Biochemist: The target is a bacterial PCRF domain-containing protein: MAAPATVARRIDASLRDLEAEVSFLPQLAAYWPEESETAQVSYMLEWDELMDRLRGLERDYRSGQMTSEQAERYRALLRKLEEALPIIERLGLTRPPVTLQP

The starting antibody Fv, numbered sequentially along each chain, is: VH: QVQLQESGPGLVAPSQSLSITCTVSGFSDTGNIINWVRQPPGKGLEWLGMIHDGIPIRYNSALKSRLSISKDNSKSQVFLKMNSLHTDDTARYYCARLGFLSFEYWGQGTTVTVSS VL: DIVLTQSPASLSASVGETVTITCRASGNIYSILAWYQQKQGKSPQLLVYYSKRLNDGVPSRFSGSGSGTQYSLKINSLQPDDFGSYYCQHVRNWVYTFGGGTKLEIK

Modelled complex:
């Protein structure tokens, strides 16, 4: 059922971080025009790293490494990402590099 | 997991310089945004500056004439140098990794005492 | 630049009590606010980010709230391990601002 404890913590950490950033996107979009271009680029670089972690979550999901609870969180995250695509595109953030409707 | 460890000189005389090294481990990518923060005894936290590949180094404007931040990616080290020390520069010096908009990981800090 | 004003500067409370610490910003910070706990002799630890999101491993008795210019950290059922100093923090255009801190002492 569940992967070893270290893998489960990594999955939980990635889900938590992605859930937090995706949920904050509307407020970030309101703040975004007040950021300097340099600060915007720094955020974009962190977002790219977060997208690499999302690729890792997709592999964990497809390989059965997630518990039932983690898989439910992942599917909910994908729906939130799909809903956030207009904001993601407007801010120039990298589009999620995974299938959003598995 | 990311870990940060500061090492510094301990005791330094006024008018001289300090150099502190932050060693970053548990992260193979050298793209970490590393910040320096200090805390004088009994006082609050003061941001000093940041370094990240791909963007210009930033410094606390009140201190920038005395500060220099650099890094050696091959050793996963970030360096803080501060010149022209005064006793008011006595503090615990931290390196911290910026996550998106907050400091997710902190080193244990190293105390620098500036005393004649 | 944004200025963060924390209150109170110090606070004494008993184990089991609920305490609230506030952070007021000089302008709208859009919930881009973090809270840190610092125990005596230790480095700061991230508790809350985006005003109300708990960092990994933080007990649910901690909660953050607020919007605009007014923010709060609430600690329910205060434990002996909770004493120390608390700082709020905001970042704008690479300028990082900390509040002055709140020292929480347990009676």
């Amino acid at each position: 059922m569940a992967a070893p404890a270290t893998v489960a913590r990594r999955i939980d950490a990635s889900l938590r971080d992605l859930e937090a950033e995706v949920s904050f996107l509307p407020q970030l979009a309101a703040y975004w025009p007040e950021e300097s271009e340099t600060a915007q680029v720094s955020y974009m670089l962190e977002w790219d790293e977060l997208m690499d972690r999302l690729r890792g979550l997709e592999r964990d999901y497809r390989s059965g490494q997630m518990t039932s609870e983690q898989a439910e969180r992942y599917r909910a995250l994908l729906r939130k990402l799909e809903e956030a695509l207009p904001i993601i595109e407007r801010l120039g953030l990298t589009r999620p590099p995974v299938t959003l409707q598995p | 997991q990311v870990q940060l460890q500061e090492s510094g000189p301990g005791l330094v005389a006024p008018s001289q310089s300090l150099s502190i090294t932050c060693t970053v481990s548990g992260f193979s990518d050298t793209g970490n945004i590393i910040n320096w923060v200090r805390q004088p005894p009994g006082k609050g936290l003061e941001w000093l500056g940041m370094i990240h590949d791909g963007i210009p180094i930033r410094y606390n404007s009140a201190l920038k004439s005395r500060l220099s931040i650099s890094k050696d990616n091959s050793k996963s080290q970030v360096f803080l140098k501060m010149n022209s020390l005064h006793t008011d520069d006595t503090a615990r010096y931290y390196c911290a990794r910026l996550g998106f908009l907050s400091f997710e990981y902190w080193g244990q800090g190293t105390t620098v005492t500036v005393s004649s | 630049d944004i200025v963060l004003t924390q209150s109170p500067a110090s606070l004494s409370a008993s184990v089991g009590e609920t305490v609230t610490i506030t952070c007021r910003a000089s302008g709208n910070i859009y919930s881009i606010l973090a809270w840190y706990q610092q125990k005596q002799g230790k480095s700061p630890q991230l508790l809350v980010y985006y005003s109300k999101r708990l960092n990994d491993g933080v007990p649910s008795r901690f909660s953050g709230s607020g919007s605009g210019t007014q923010y709060s950290l609430k600690i329910n059922s205060l434990q002996p391990d909770d004493f120390g100093s608390y700082y709020c923090q905001h970042v704008r255009n690479w300028v990082y601002t900390f509040g002055g801190g709140t020292k929480l002492e347990i009676k």

Structural biologist: Binding has not been measured; all structures and outcomes here are computed predictions.

Biochemist: What does H:L98Y/L:I32G do, with H: and L: marking heavy and light chains, and target residues unprefixed?

Structural biologist: It underperforms the starting design badly in silico. H:L98 only grazes E46, whereas L:I32 in CDR-L1 packs against F24 and Y31. The variant has no reliable pose. Glycine would strip away that hydrophobic packing, though either mutation could be responsible.

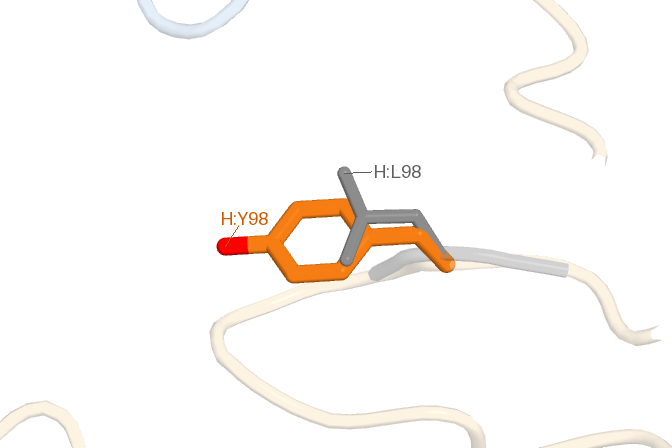
H:L98Y overlaid on the earlier pose, with no target residue near enough to draw; close-ups show old side chains gray, new ones orange and target residues blue. These views use one predicted model apiece and draw its polar contacts as dashes; a bond that most other predictions lack is treated as absent in the text.

Biochemist: And H:P56V/H:F100Y?

Structural biologist: Predicted affinity is far lower. H:P56 hardly reaches T38, but H:F100 in CDR-H3 nestles among E21, Y43, E46, W47 and L50. An added hydroxyl may fit poorly there, or replacing proline may reshape CDR-H2. Without a trustworthy pose, I cannot separate them.

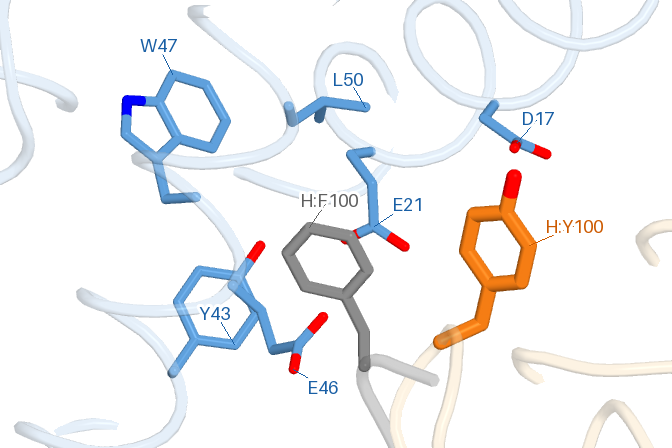
H:F100Y overlaid on the earlier pose, with target D17, E21, Y43, E46, W47 and L50.

Biochemist: What about L:D56N alone?

Structural biologist: It is predicted to diminish binding sharply. L:D56 in CDR-L2 packs against R16 and forms a salt bridge with it. Asparagine keeps the shape but removes the charge, and the complex becomes uncertain. This particular design may depend on that attraction.

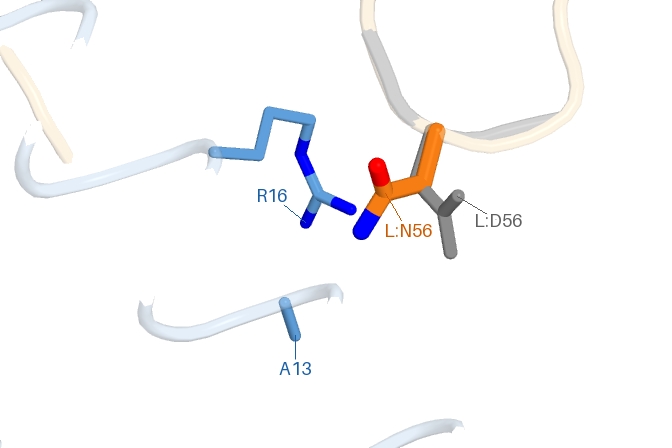
L:D56N overlaid on the earlier pose, with target A13 and R16.

Biochemist: How does H:G99L fare?

Structural biologist: The predicted effect is strongly positive, making it the running best. Neither glycine nor leucine at this CDR-H3 position contacts the target steadily. Elsewhere, H:H52 gains packing and a hydrogen bond with S42, while L:R53 loses its hydrogen bond to S23. Leucine might restrain the flexible loop, but the contacts do not directly explain the gain.

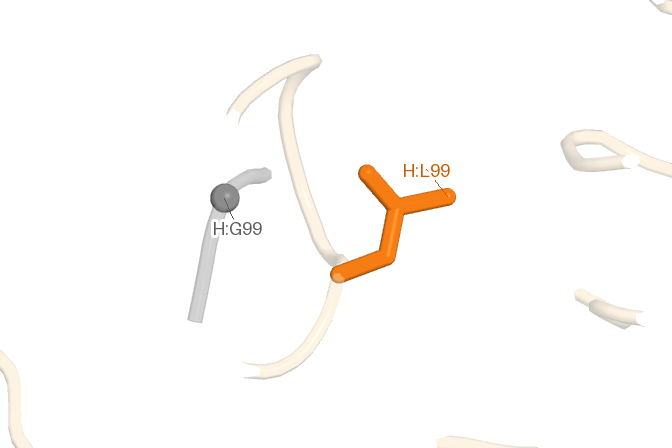
H:G99L with the old binder overlaid on the new pose and no target residue near enough to draw.

Biochemist: From there, what does H:I33D/H:L101H give?

Structural biologist: Much lower predicted affinity. In the running best, H:I33 in CDR-H1 rests on E46, and H:L101 on E21, Y43 and E46. The variant cannot be placed with confidence. Aspartate could repel E46, and histidine may pack less well than leucine; their shares are unresolved.

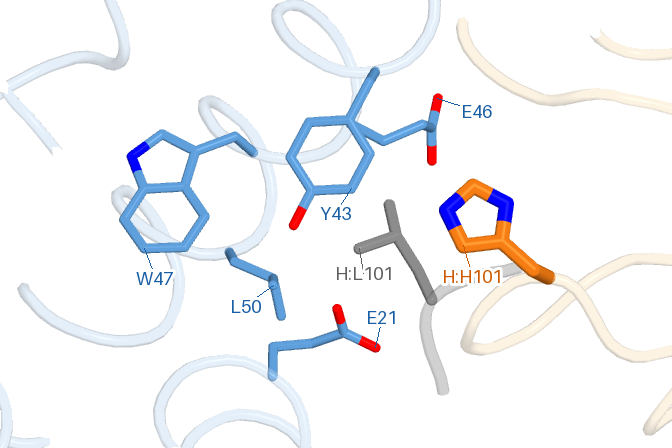
H:L101H overlaid on the earlier pose, with target E21, Y43, E46, W47 and L50.

Biochemist: What happens with H:I55P/L:Y50G?

Structural biologist: It underperforms by a wide margin in silico. H:I55 in CDR-H2 covers T38, V41, S42 and L45. L:Y50 in CDR-L2 packs on E21 and F24 and hydrogen bonds to E21. No dependable pose emerges, plausibly because proline constrains one contact loop while glycine removes a ring from another.

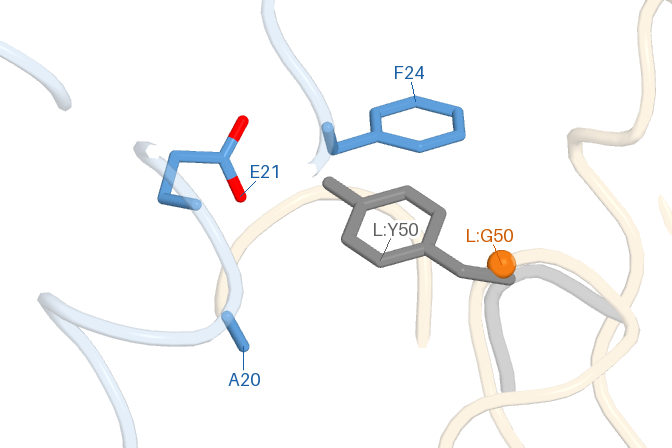
L:Y50G with target A20, E21 and F24.

Biochemist: And L:Y50W?

Structural biologist: The predicted effect is strongly negative, with no clear binding arrangement. Tryptophan is aromatic, but bulkier, and lacks tyrosine's hydroxyl. I infer that the site beside E21 and F24 suits tyrosine's particular size and hydrogen bonding.

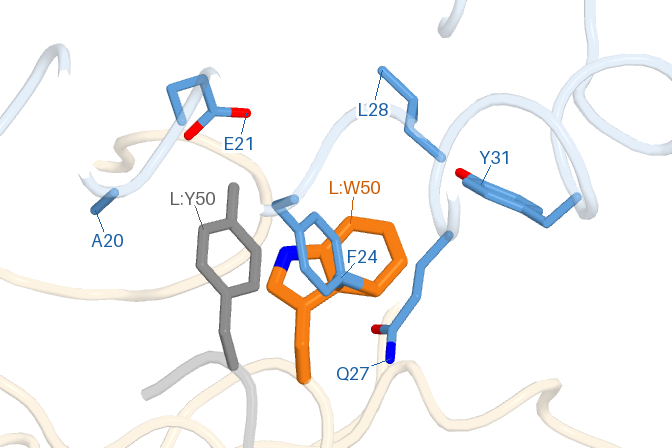
L:Y50W with target A20, E21, F24, Q27, L28 and Y31.

Biochemist: How about L:Y30N/L:I32T?

Structural biologist: That pair is predicted to diminish binding greatly. L:Y30 lies against A30, Y31 and E34 and hydrogen bonds to E34, while L:I32 meets F24 and Y31. The variant's placement is unreliable. Smaller, polar side chains probably cover this aromatic patch poorly, although neither mutation is isolated.

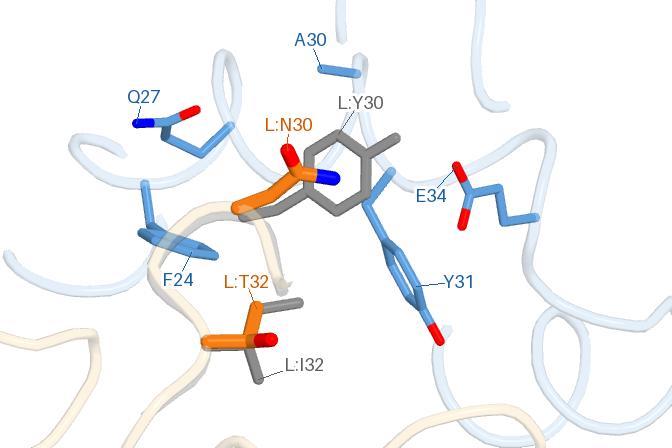
L:Y30N/L:I32T overlaid on the earlier pose, with target F24, Q27, A30, Y31 and E34.

Biochemist: What comes of H:D29R/L:Y30M?

Structural biologist: Predicted affinity is lower. H:D29 in CDR-H1 sits near the like-charged E49; arginine instead packs and forms a salt bridge with D52, and makes a backbone hydrogen bond to E49. But L:M30 retains only the Y31 packing, giving up A30 and E34. Elsewhere, H:H52 loses S42, while H:S28, H:T30 and L:R53 gain contacts. The losses may outweigh the better charge match.

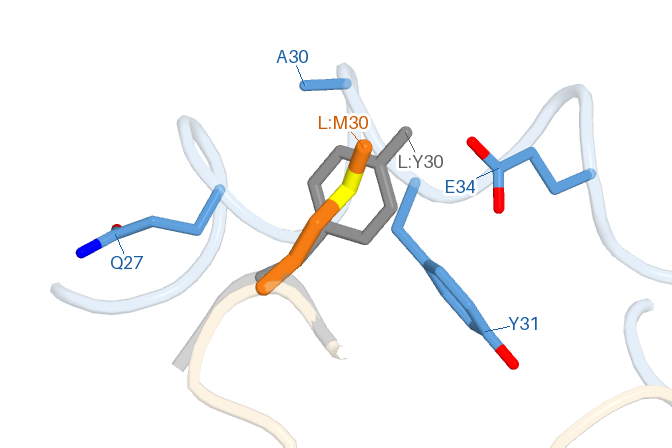
L:Y30M with target Q27, A30, Y31 and E34.

Biochemist: What does L:S51A/L:W94D do?

Structural biologist: It outperforms the running best in silico and replaces it. L:51 has no persistent target contact before or after. In CDR-L3, L:W94 packs on A39 and S42 and hydrogen bonds to the A39 backbone; aspartate keeps only the A39 packing. Meanwhile, H:F100 gains a backbone hydrogen bond to E46. CDR-H3 may settle better, but the local contacts do not explain the improvement or single out either mutation.

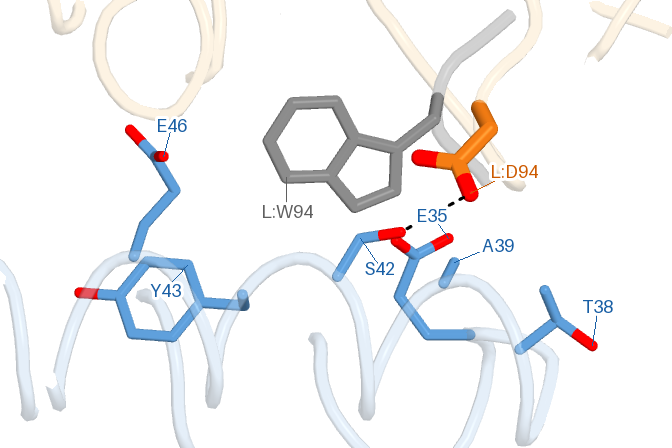
L:W94D with target E35, T38, A39, S42, Y43 and E46.

Biochemist: And H:F27N/H:F100K?

Structural biologist: The predicted effect is negative. H:27 makes no steady target contact either way. Lysine at H:100 gives up phenylalanine's packing and its backbone hydrogen bond to E46, forming a salt bridge with D17 near the like-charged R16. New contacts from H:P56, H:R97 and L:V91 do not compensate. Lost ring packing is a likely cause, though H:F27N could disturb its own loop.

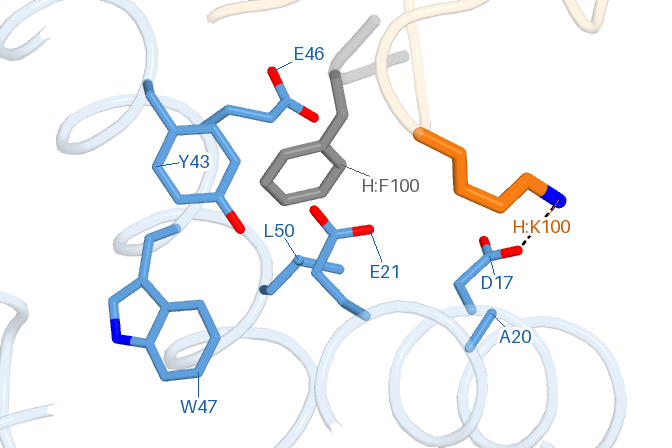
H:F100K with target D17, A20, E21, Y43, E46, W47 and L50.

Biochemist: What about H:G31S/H:L101F?

Structural biologist: It is predicted to boost binding and becomes the running best. H:G31 in CDR-H1 merely brushes E49, whereas serine hydrogen bonds to it through both backbone and side chain. H:L101 no longer has a steady contact in the preceding design, but phenylalanine reaches L28 and Y43. L:V91 gains a backbone hydrogen bond to Y31, while the H:E104 salt bridge to R16 and some packing by L:S31 and L:R92 disappear. Both the polar pairing and the added ring could help.

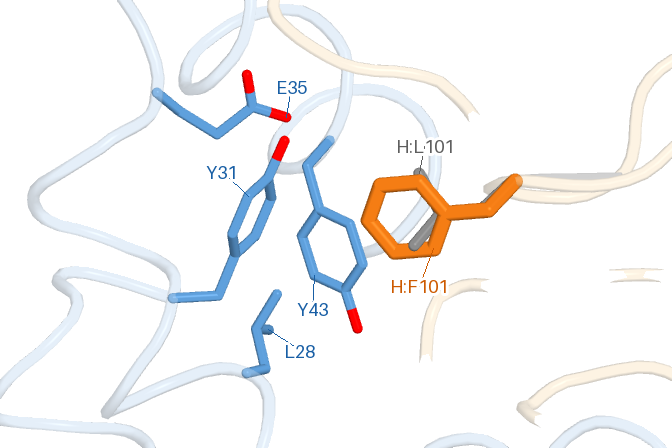
H:L101F with target L28, Y31, E35 and Y43.

Biochemist: How does H:F100N compare?

Structural biologist: It underperforms in silico. Asparagine packs on E21, hydrogen bonds to it and keeps the backbone bond to E46, but loses packing on Y43, E46, W47 and L50. H:S31 also loses its backbone bond to E49, while H:L99, H:E104 and L:Y50 gain contacts. This lone mutation suggests that polar contacts cannot replace the phenyl ring.

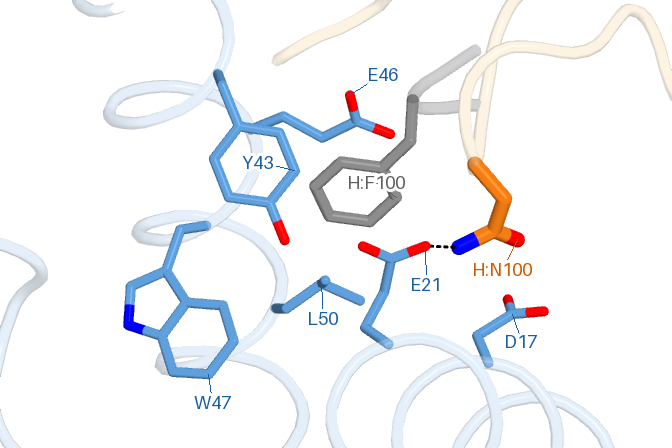
H:F100N with target D17, E21, Y43, E46, W47 and L50.

Biochemist: What does L:D56N do in the present running best?

Structural biologist: Predicted affinity is essentially unchanged, so aspartate stays. Asparagine still packs on R16, without the salt bridge. The same mutation was very costly in the starting design, so the interface may now be secure enough elsewhere to spare that charge.

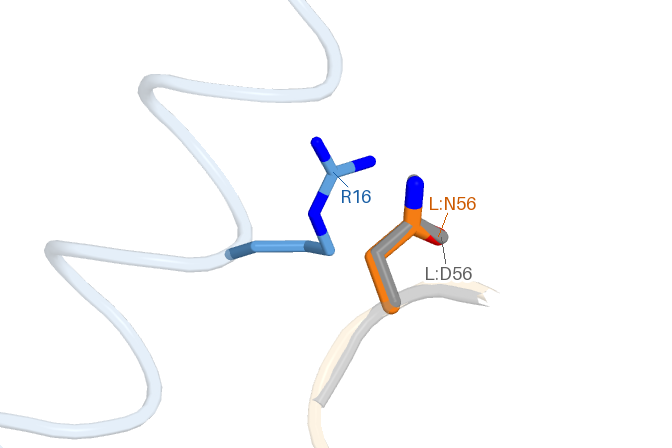
L:D56N with target R16.

Biochemist: And H:T30Q/L:D56E?

Structural biologist: The predicted effect is about neutral, and neither is kept. H:T30 scarcely meets E49, while glutamine packs on the target's R53. Glutamate at L:56 preserves the packing and salt bridge with R16. L:D94 gains a hydrogen bond to S42 as H:H52 loses one, which looks like an even exchange.

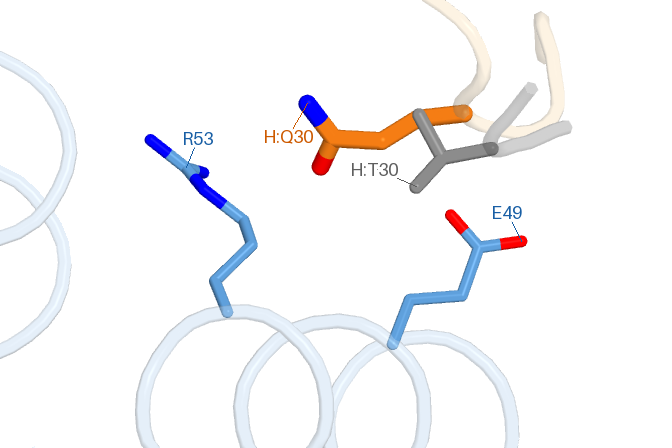
H:T30Q with target E49 and R53.

Biochemist: Which design comes out best overall?

Structural biologist: The one carrying H:G31S/H:G99L/H:L101F/L:S51A/L:W94D. It far outperforms the start in silico, and its interface is confidently predicted.

Its sequence is: VH: QVQLQESGPGLVAPSQSLSITCTVSGFSDTSNIINWVRQPPGKGLEWLGMIHDGIPIRYNSALKSRLSISKDNSKSQVFLKMNSLHTDDTARYYCARLLFFSFEYWGQGTTVTVSS VL: DIVLTQSPASLSASVGETVTITCRASGNIYSILAWYQQKQGKSPQLLVYYAKRLNDGVPSRFSGSGSGTQYSLKINSLQPDDFGSYYCQHVRNDVYTFGGGTKLEIK

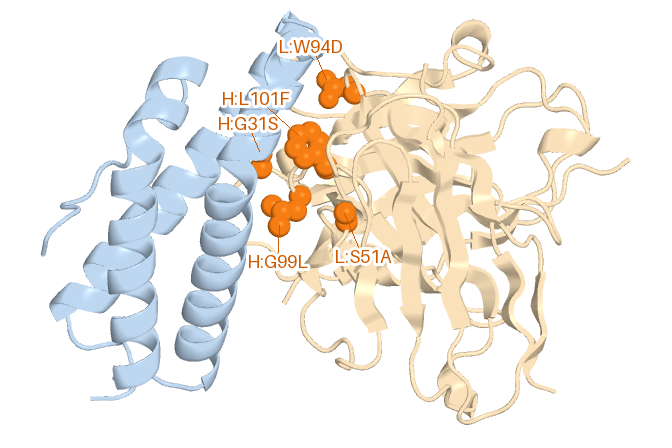
The whole final complex, with the target pale blue, the binder pale orange and side chains that differ from the start as orange spheres.

Biochemist: So what does this target want from a binder?

Structural biologist: The predictions favor aromatic and hydrophobic side chains against its helices, supported by hydrogen bonds to its glutamates. The clearest preferences are phenylalanine at H:100, against Y43, W47 and L50, and tyrosine at L:50, against E21 and F24. Paired mutations also support keeping L:Y30 and L:I32 around Y31, H:I33 on E46 and H:I55 near V41, and adding H:F101 against L28 and Y43 with H:S31 beside E49.

Away from direct contact, leucine is favored over glycine at H:99. L:94 does not need a large ring, and the acid at L:56 matters in the starting design but appears dispensable in the best one.

The predictions argue against shrinking the central hydrophobic side chains or making them polar, enlarging L:Y50 to tryptophan, and trading ring packing for a new salt bridge or hydrogen bond.